# Reading a Nanobody Interface with Dihydroneopterin Aldolase

The target is a bacterial dihydroneopterin aldolase: MPFNDDYIELNNIIAATYLGITPEEQSIKQDILINIKLYKDLKSSAVSDKIEDTINYSDVINYLYYELAKTKFNLIESLAEYLASSLADVFNPYAIELDISKTNPPLDYYPDSKITIHIYRKFKES

The starting binder is a nanobody (VHH) of 114 residues: QVQLQESGGGLVQAGGSLRLSCAASGSKISNLVVGWYRQAPGKQREFVAISLEYTINEAGSVKGRFTISRDNAKNTVYLQMNSLEPEDTAVYYCNVFYNGEQYWGQGTQVTVSA

Here is the predicted structure of the unmutated complex.
Amino acid sequence: MPFNDDYIELNNIIAATYLGITPEEQSIKQDILINIKLYKDLKSSAVSDKIEDTINYSDVINYLYYELAKTKFNLIESLAEYLASSLADVFNPYAIELDISKTNPPLDYYPDSKITIHIYRKFKES
Amino acid sequence: QVQLQESGGGLVQAGGSLRLSCAASGSKISNLVVGWYRQAPGKQREFVAISLEYTINEAGSVKGRFTISRDNAKNTVYLQMNSLEPEDTAVYYCNVFYNGEQYWGQGTQVTVSA
Repeated sequence: MPFNDDYIELNNIIAATYLGITPEEQSIKQDILINIKLYKDLKSSAVSDKIEDTINYSDVINYLYYELAKTKFNLIESLAEYLASSLADVFNPYAIELDISKTNPPLDYYPDSKITIHIYRKFKES
Repeated sequence: QVQLQESGGGLVQAGGSLRLSCAASGSKISNLVVGWYRQAPGKQREFVAISLEYTINEAGSVKGRFTISRDNAKNTVYLQMNSLEPEDTAVYYCNVFYNGEQYWGQGTQVTVSA
């Protein structure tokens, strides 16, 4: 089924969340960088030219901030898994790709480093 | 600051309907992310429904039975619950995202008897 190369991509979303295992990481929100691809057939909205027939990207961004404000995770991959599941519940994509980066990890010998987790999650109609 | 007060819960027989209300004060909610969550005894709080500016969705377990709506003039969010089942028994919470923060109501009890 070659139907689902279509996607909406949101890049360079800057957010803040509690993330990590150290006491400092758990007490102060960290800046993270998020990239999202939501795979969904775009043909219907392309034909209708109506905003209600597509995934509204401002709704995606607002929902992302909404979820980040109520979550705390130890691991980047746990945050990524949660966000993928949450986005799927609301926007019903065929698949999601997520990149989440910690831009200031606590690595003493690696200042200014960036740690990025990439996940891909495919969803099927049950 | 935003304050939320849920109402409309109660005891209802299976198959019945209830409409929950969440009155907001302290800010207009017209363009805010608003949602409904529920928590049954001994379980984690779970998603029920959400309304963004253009997007509305309901959890799969309630889709087709529950509908989120809002009345911006009354600064109020509703959850219309139809075809209620005993498994819907829970405390229902409304929730709003404002100024980077989540605000929650105190909850309203819904009990569905067989």

The site is mostly helical. It includes the target's Asp59, Asn62, Tyr63, Tyr65, Tyr66, Ala69 and Lys70, with Asp89, Val90 and Phe91 alongside. Of the binder's three variable loops, CDR2 lies over Asp59, Tyr63 and Val90, while CDR1 and CDR3 meet Tyr66, as does the binder's framework residue Tyr37. Residues are numbered sequentially along each chain, not by an antibody scheme.

All structures and binding effects described here are computed, and none has been measured. Each candidate makes one replacement in the best design so far and is compared with it.

## 1. p.Glu58Tyr

The binder's Glu58, in CDR2, has no lasting contact with the target. Under p.Glu58Tyr, the interface is predicted to become stronger, and the replacement is carried forward.

Tyrosine makes no lasting contact either, so the contacts do not explain the gain. Removing a negative charge from a loop that faces an acidic patch might help, but that is conjecture.

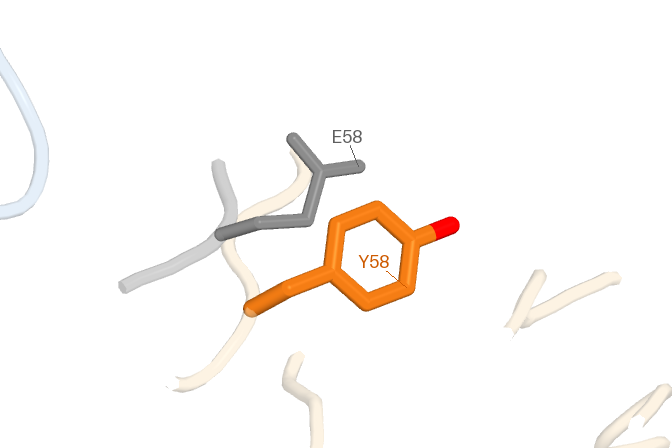
The site of p.Glu58Tyr, with no target residue near enough to draw; in all close-ups the old side chain is gray, the new one orange and target residues blue. The close-ups each come from a single predicted structure, whose polar contacts are dashed; only those that persist from model to model count as bonds in the text.

## 2. p.Gln102His

In CDR3, the binder's Gln102 hydrogen-bonds to the backbone of target Tyr66 and rests against Tyr66 and Lys70. The binder with p.Gln102His is predicted to outbind the best design so far, and takes its place.

Histidine keeps those interactions and also reaches target Ala69. Its flat ring probably covers more of the helix while still supplying a hydrogen-bond donor.

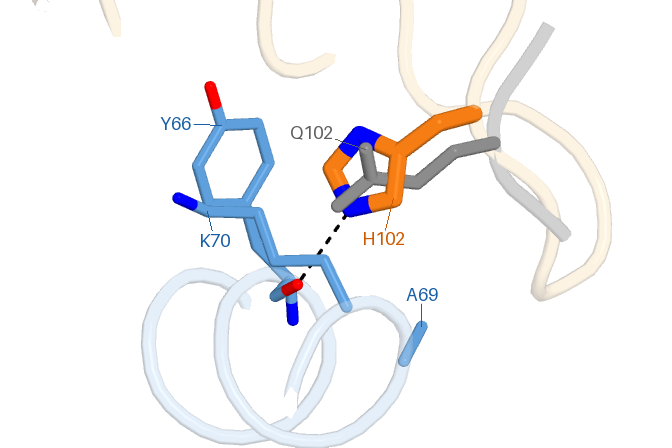
p.Gln102His beside target Tyr66, Ala69 and Lys70.

## 3. p.Tyr54Gly

The binder's Tyr54, in CDR2, lies against target Ile51, Asn56 and Asp59, and its backbone hydrogen-bonds to Asp59. When p.Tyr54Gly is compared with the best design so far, its predicted binding is judged far worse.

Glycine retains the backbone bond but none of the packing. The ring's buried surface therefore seems to matter in its own right, and glycine may also loosen the loop.

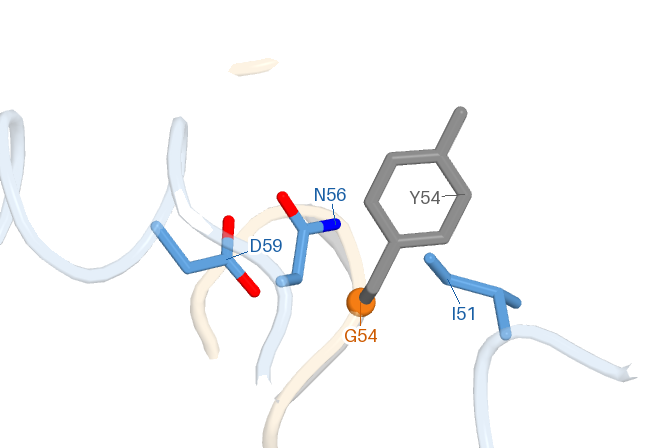
p.Tyr54Gly with target Ile51, Asn56 and Asp59.

## 4. p.Leu52Phe

Leu52 of the binder's CDR2 nestles among target Asp59, Asn62 and Tyr63. Bearing p.Leu52Phe, the binder is expected to bind much less strongly.

The modelled complex has no reliable arrangement, so we cannot read new contacts from it. A plausible inference is that a larger, rigid ring fits this space less comfortably than leucine.

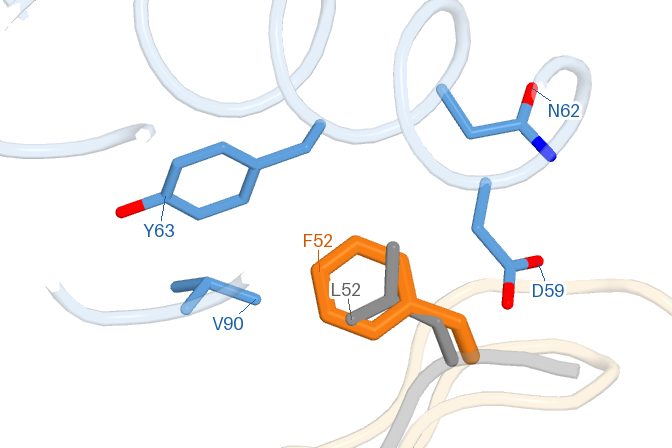
p.Leu52Phe among target Asp59, Asn62, Tyr63 and Val90.

## 5. p.Ile50Trp

The binder's Ile50, also in CDR2, presses against the rings of target Tyr63 and Tyr66. For predicted binding, p.Ile50Trp is a major setback.

The binder can no longer be placed with confidence. Tryptophan preserves hydrophobic character but adds considerable bulk, probably more than the space beside these tyrosines allows.

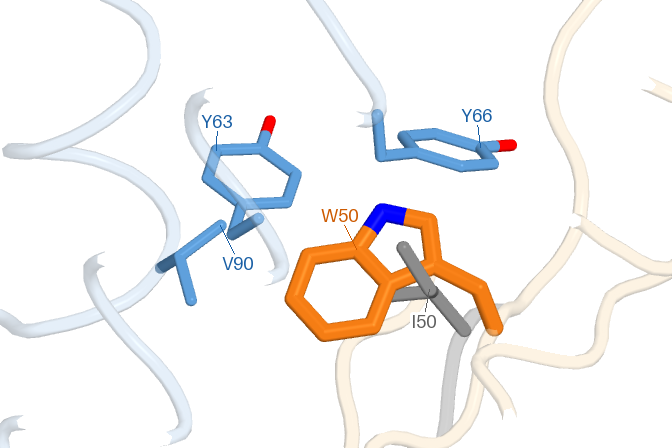
p.Ile50Trp near target Tyr63, Tyr66 and Val90.

## 6. p.Phe97Val

In CDR3, the binder's Phe97 covers target Tyr65, Tyr66 and Ala69. The computed consequence of p.Phe97Val is weakened binding.

Valine still touches Tyr66 and Ala69 but falls short of Tyr65, and binder Leu52 loses target Asn62. Elsewhere, binder Asn95 gains packing with Tyr66, while target Lys29 forms a hydrogen bond with the backbone of binder Gly100 and a salt bridge with binder Glu101. These additions apparently cannot repay the loss of the aromatic ring.

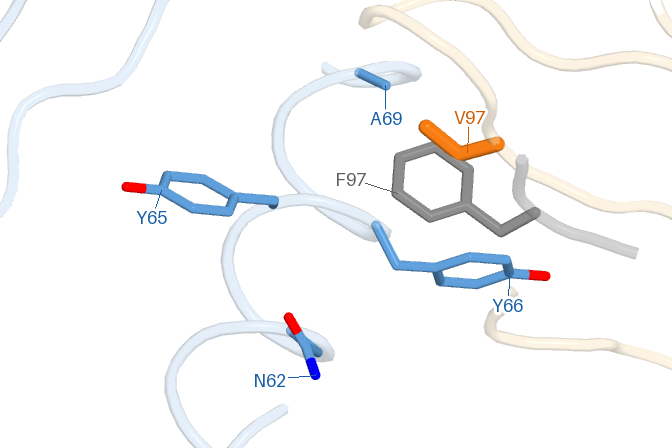
p.Phe97Val with target Asn62, Tyr65, Tyr66 and Ala69.

## 7. p.Val33Gly

The binder's Val33, in CDR1, leans on target Tyr66. Under p.Val33Gly, the interface is predicted to become much weaker.

No dependable binding geometry emerges. Removing the side chain may leave a cavity beside Tyr66, and may also unsettle the binder, since valine favors an extended backbone and glycine is very flexible.

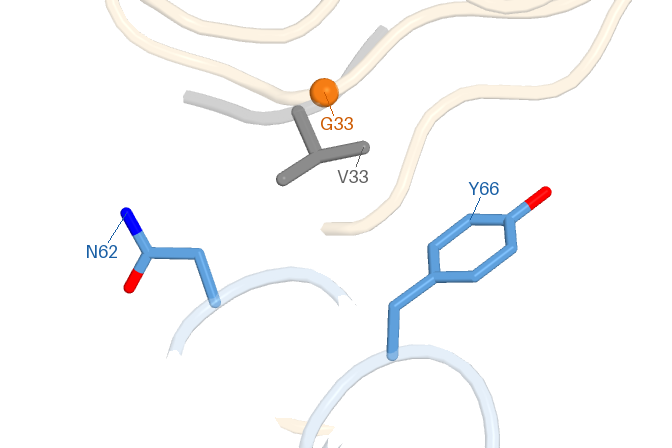
p.Val33Gly next to target Asn62 and Tyr66.

## 8. p.Leu52Pro

We return to binder Leu52, which contacts target Asp59, Asn62 and Tyr63. The binder with p.Leu52Pro is predicted to underperform the best design so far by a wide margin.

Its position on the target is uncertain. Proline has less reach than leucine and constrains the backbone, which could distort the adjoining stretch that hydrogen-bonds to Asp59. Hydrophobicity alone seems insufficient here.

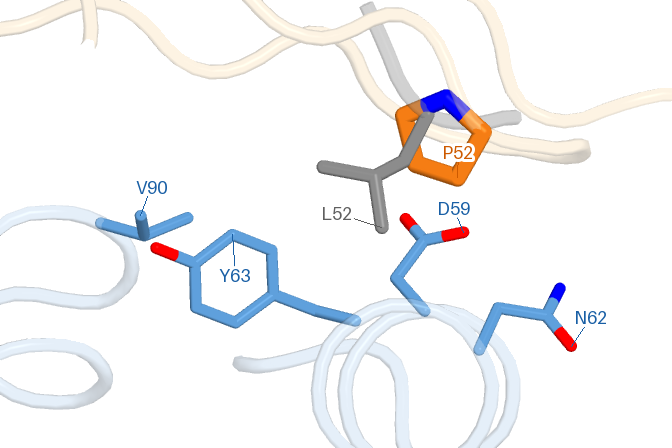
p.Leu52Pro among target Asp59, Asn62, Tyr63 and Val90.

## 9. p.Asn57Gly

The binder's Asn57, in CDR2, hydrogen-bonds to the backbone of target Asp89 and sits against Val90. Set against the best design so far, p.Asn57Gly is judged better in predicted binding, and it joins p.Glu58Tyr and p.Gln102His.

Glycine only grazes Asp89 and Val90. However, binder Ile50 now packs against Val90 and binder Asn95 against Tyr66, although binder Tyr54 loses its side-chain contact with Asp59. Removing the asparagine may let the binder settle more favorably, which would make that hydrogen bond worth giving up.

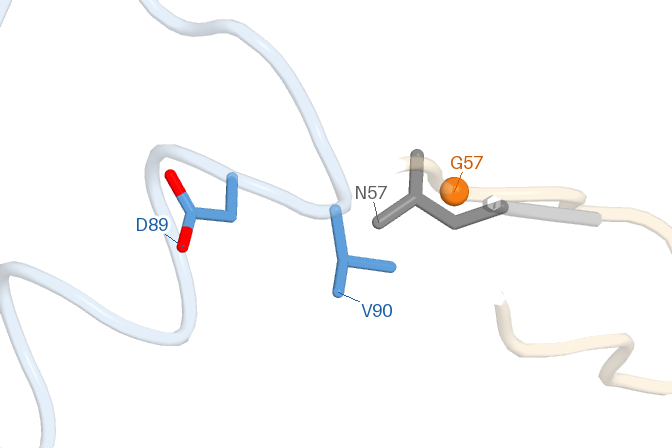
p.Asn57Gly beside target Asp89 and Val90.

## 10. p.Leu52Phe with Gly57 in place

In the updated binder, Leu52 touches target Asp59 and Tyr63. Bearing p.Leu52Phe, this binder is expected to bind less strongly.

This time the complex is interpretable, and phenylalanine reaches Asn62 and Val90 as well. Its neighbor, binder Glu53, moves away from target Asp59, relieving a like-charge approach but breaking a backbone hydrogen bond. The ring seems to win contacts by displacing the loop, consistent with the poor fit inferred earlier.

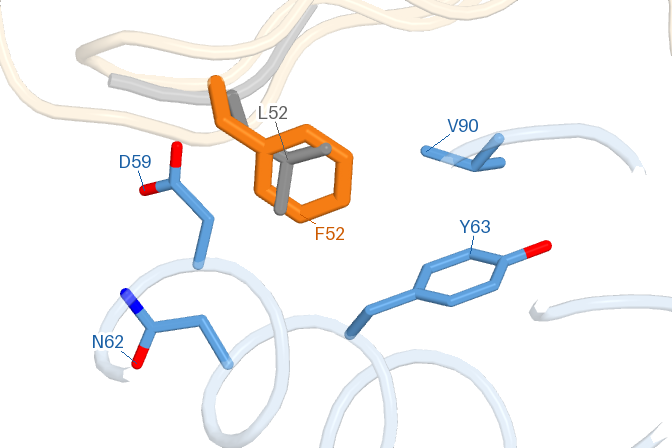
p.Leu52Phe in the Gly57 binder, with target Asp59, Asn62, Tyr63 and Val90.

## 11. p.Phe97Val with Gly57 in place

Binder Phe97 still spans target Tyr65, Tyr66 and Ala69. In this setting, p.Phe97Val is likely a large setback.

Valine again misses Tyr65, and a hydrogen bond gained between binder Tyr37 and target Lys70 does not make up for it. The same loss in both backgrounds suggests that this position needs the breadth and reach of a ring.

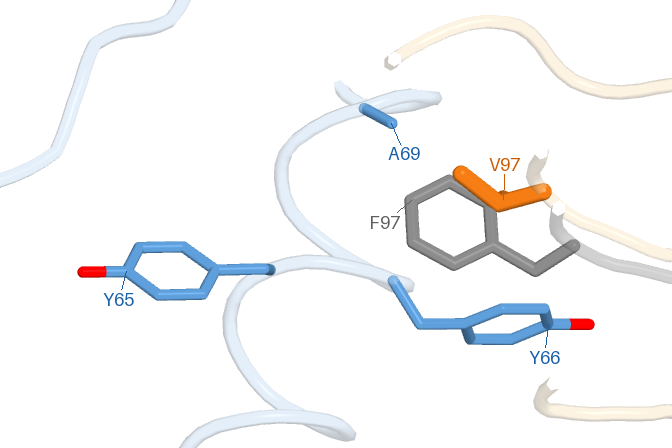
p.Phe97Val in the Gly57 binder, with target Tyr65, Tyr66 and Ala69.

## 12. p.Glu53Ser

The binder's Glu53, in CDR2, hydrogen-bonds through its backbone to target Asp59, while its negative charge lies close to that aspartate. The predicted consequence of p.Glu53Ser is preserved binding, and the best design so far keeps Glu53.

Serine maintains the bond and removes the charge, and binder Tyr54 regains its packing with Asp59. The repulsion was perhaps mild, as it can be when a flexible side chain is exposed to water.

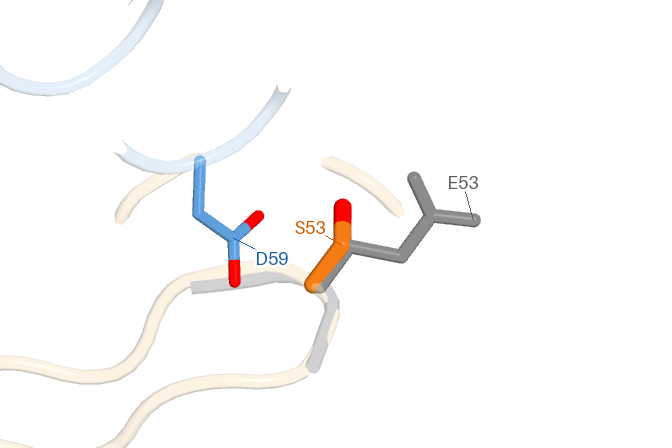
p.Glu53Ser next to target Asp59.

## 13. p.Lys28Ser

Lys28, in the binder's CDR1, makes no persistent contact with the target. Under p.Lys28Ser, the modelled interface becomes neither stronger nor weaker, and the replacement is not kept.

Serine also stays clear of the target. Neither length nor positive charge appears important at this position.

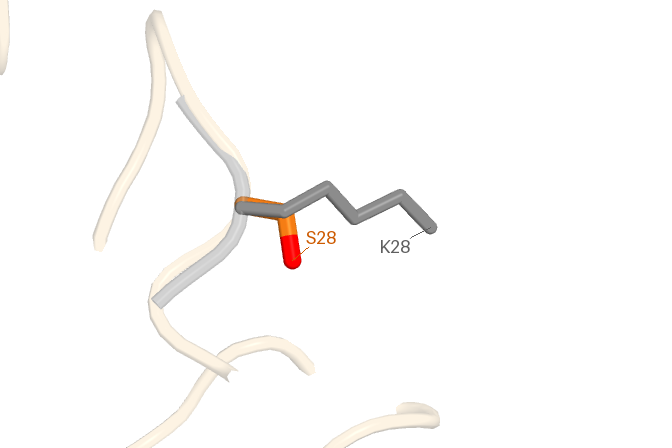
The site of p.Lys28Ser, with no target residue close enough to show.

## 14. p.Ile50Ser

Binder Ile50 now contacts target Tyr63, Tyr66 and Val90. The binder with p.Ile50Ser is predicted to fall far behind the best design so far.

Serine merely brushes Tyr63. Other binder residues gain contacts: Tyr54 with target Asp59, Thr55 with Val90, and Tyr58 through a hydrogen bond between its backbone and that of Asp89. Even so, a small polar side chain probably leaves this hydrophobic space too empty.

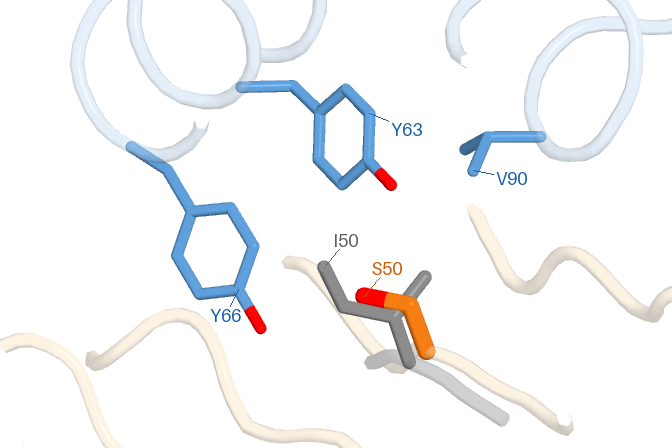
p.Ile50Ser with target Tyr63, Tyr66 and Val90.

## 15. p.Ile50Thr

Here threonine takes the place of binder Ile50 amid target Tyr63, Tyr66 and Val90. In comparison with the best design so far, the predicted binding of p.Ile50Thr is judged worse.

Threonine holds Tyr63 and Val90 but loses Tyr66, while binder Thr55 picks up Val90. It branches like isoleucine but is shorter and more polar. Its methyl group may fill part of the space, explaining why the penalty is milder than with serine.

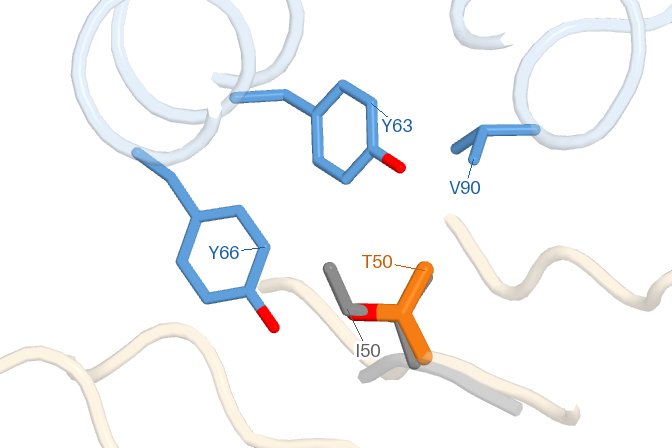
p.Ile50Thr with target Tyr63, Tyr66 and Val90.

## 16. p.Ile50Tyr

This candidate puts tyrosine where binder Ile50 meets target Tyr63, Tyr66 and Val90. Bearing p.Ile50Tyr, the binder is expected to bind far less strongly.

As with tryptophan, no trustworthy placement is found. Taken together, the replacements here suggest a narrow size preference, with large rings crowding the space and small polar groups underfilling it.

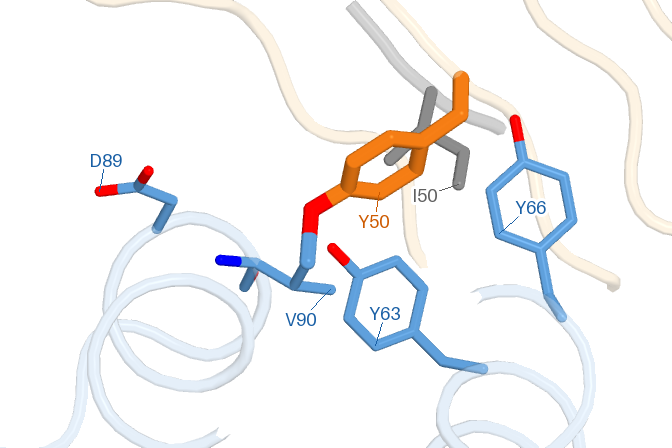
p.Ile50Tyr near target Tyr63, Tyr66, Asp89 and Val90.

## 17. p.Ile56Leu

The binder's Ile56, in CDR2, makes only glancing contact with target Val90. For binding, p.Ile56Leu is likely a wash, and it is not carried forward.

Leucine is equally peripheral, so moving the branch point probably changes little. A hydrogen bond appears between binder Lys63 and target Asn92, without a clear predicted benefit.

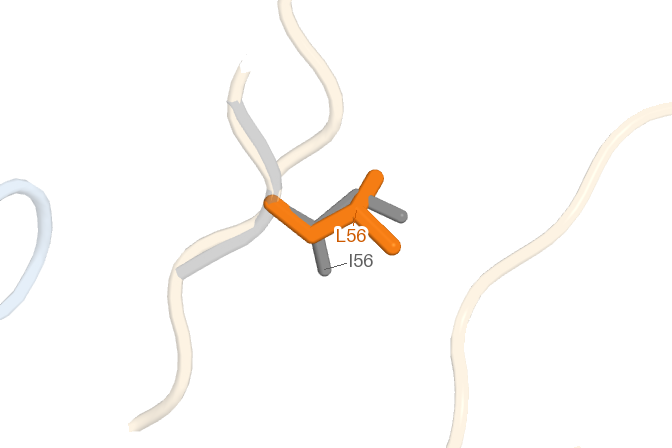
The site of p.Ile56Leu, with no target residue within drawing range.

## The best design and what this target wants

The best design overall is candidate 9, which carries p.Asn57Gly, p.Glu58Tyr and p.Gln102His. Its interface is modelled with confidence, and it is predicted to bind far better than the starting nanobody.

Its sequence is: QVQLQESGGGLVQAGGSLRLSCAASGSKISNLVVGWYRQAPGKQREFVAISLEYTIGYAGSVKGRFTISRDNAKNTVYLQMNSLEPEDTAVYYCNVFYNGEHYWGQGTQVTVSA

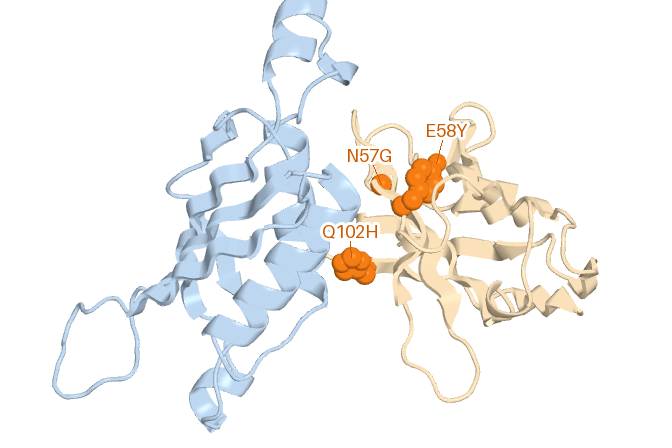
The final complex, with the target pale blue, the binder pale orange and side chains that differ from the start as orange spheres.

The predictions favor a binder that surrounds target Tyr66 with well-fitted side chains. On the binder, that means valine at 33, the ring of phenylalanine at 97 reaching to target Tyr65, and histidine at 102 combining packing with a hydrogen bond to the target backbone. Binder Tyr37 and Asn95 also hydrogen-bond to Tyr66, though neither was varied.

In CDR2, they favor medium-sized aliphatic residues: isoleucine at 50 against target Tyr63, Tyr66 and Val90, and leucine at 52 against Asp59 and Tyr63. The backbone of binder residues 53 to 55 and the Thr55 hydroxyl hold target Asp59, while the Tyr54 ring covers target Ile51 and Asn56. Glycine is preferred to asparagine at 57, and tyrosine to glutamate at 58, the latter for reasons the contacts leave open. Binder positions 28, 53 and 56 tolerate the replacements tried.

The predictions argue against large rings at 50 or 52, proline at 52, small polar residues at 50, and trimming the side chains at 33, 54 or 97. Added contacts at the rim do not appear to compensate for a poorer fit at these positions.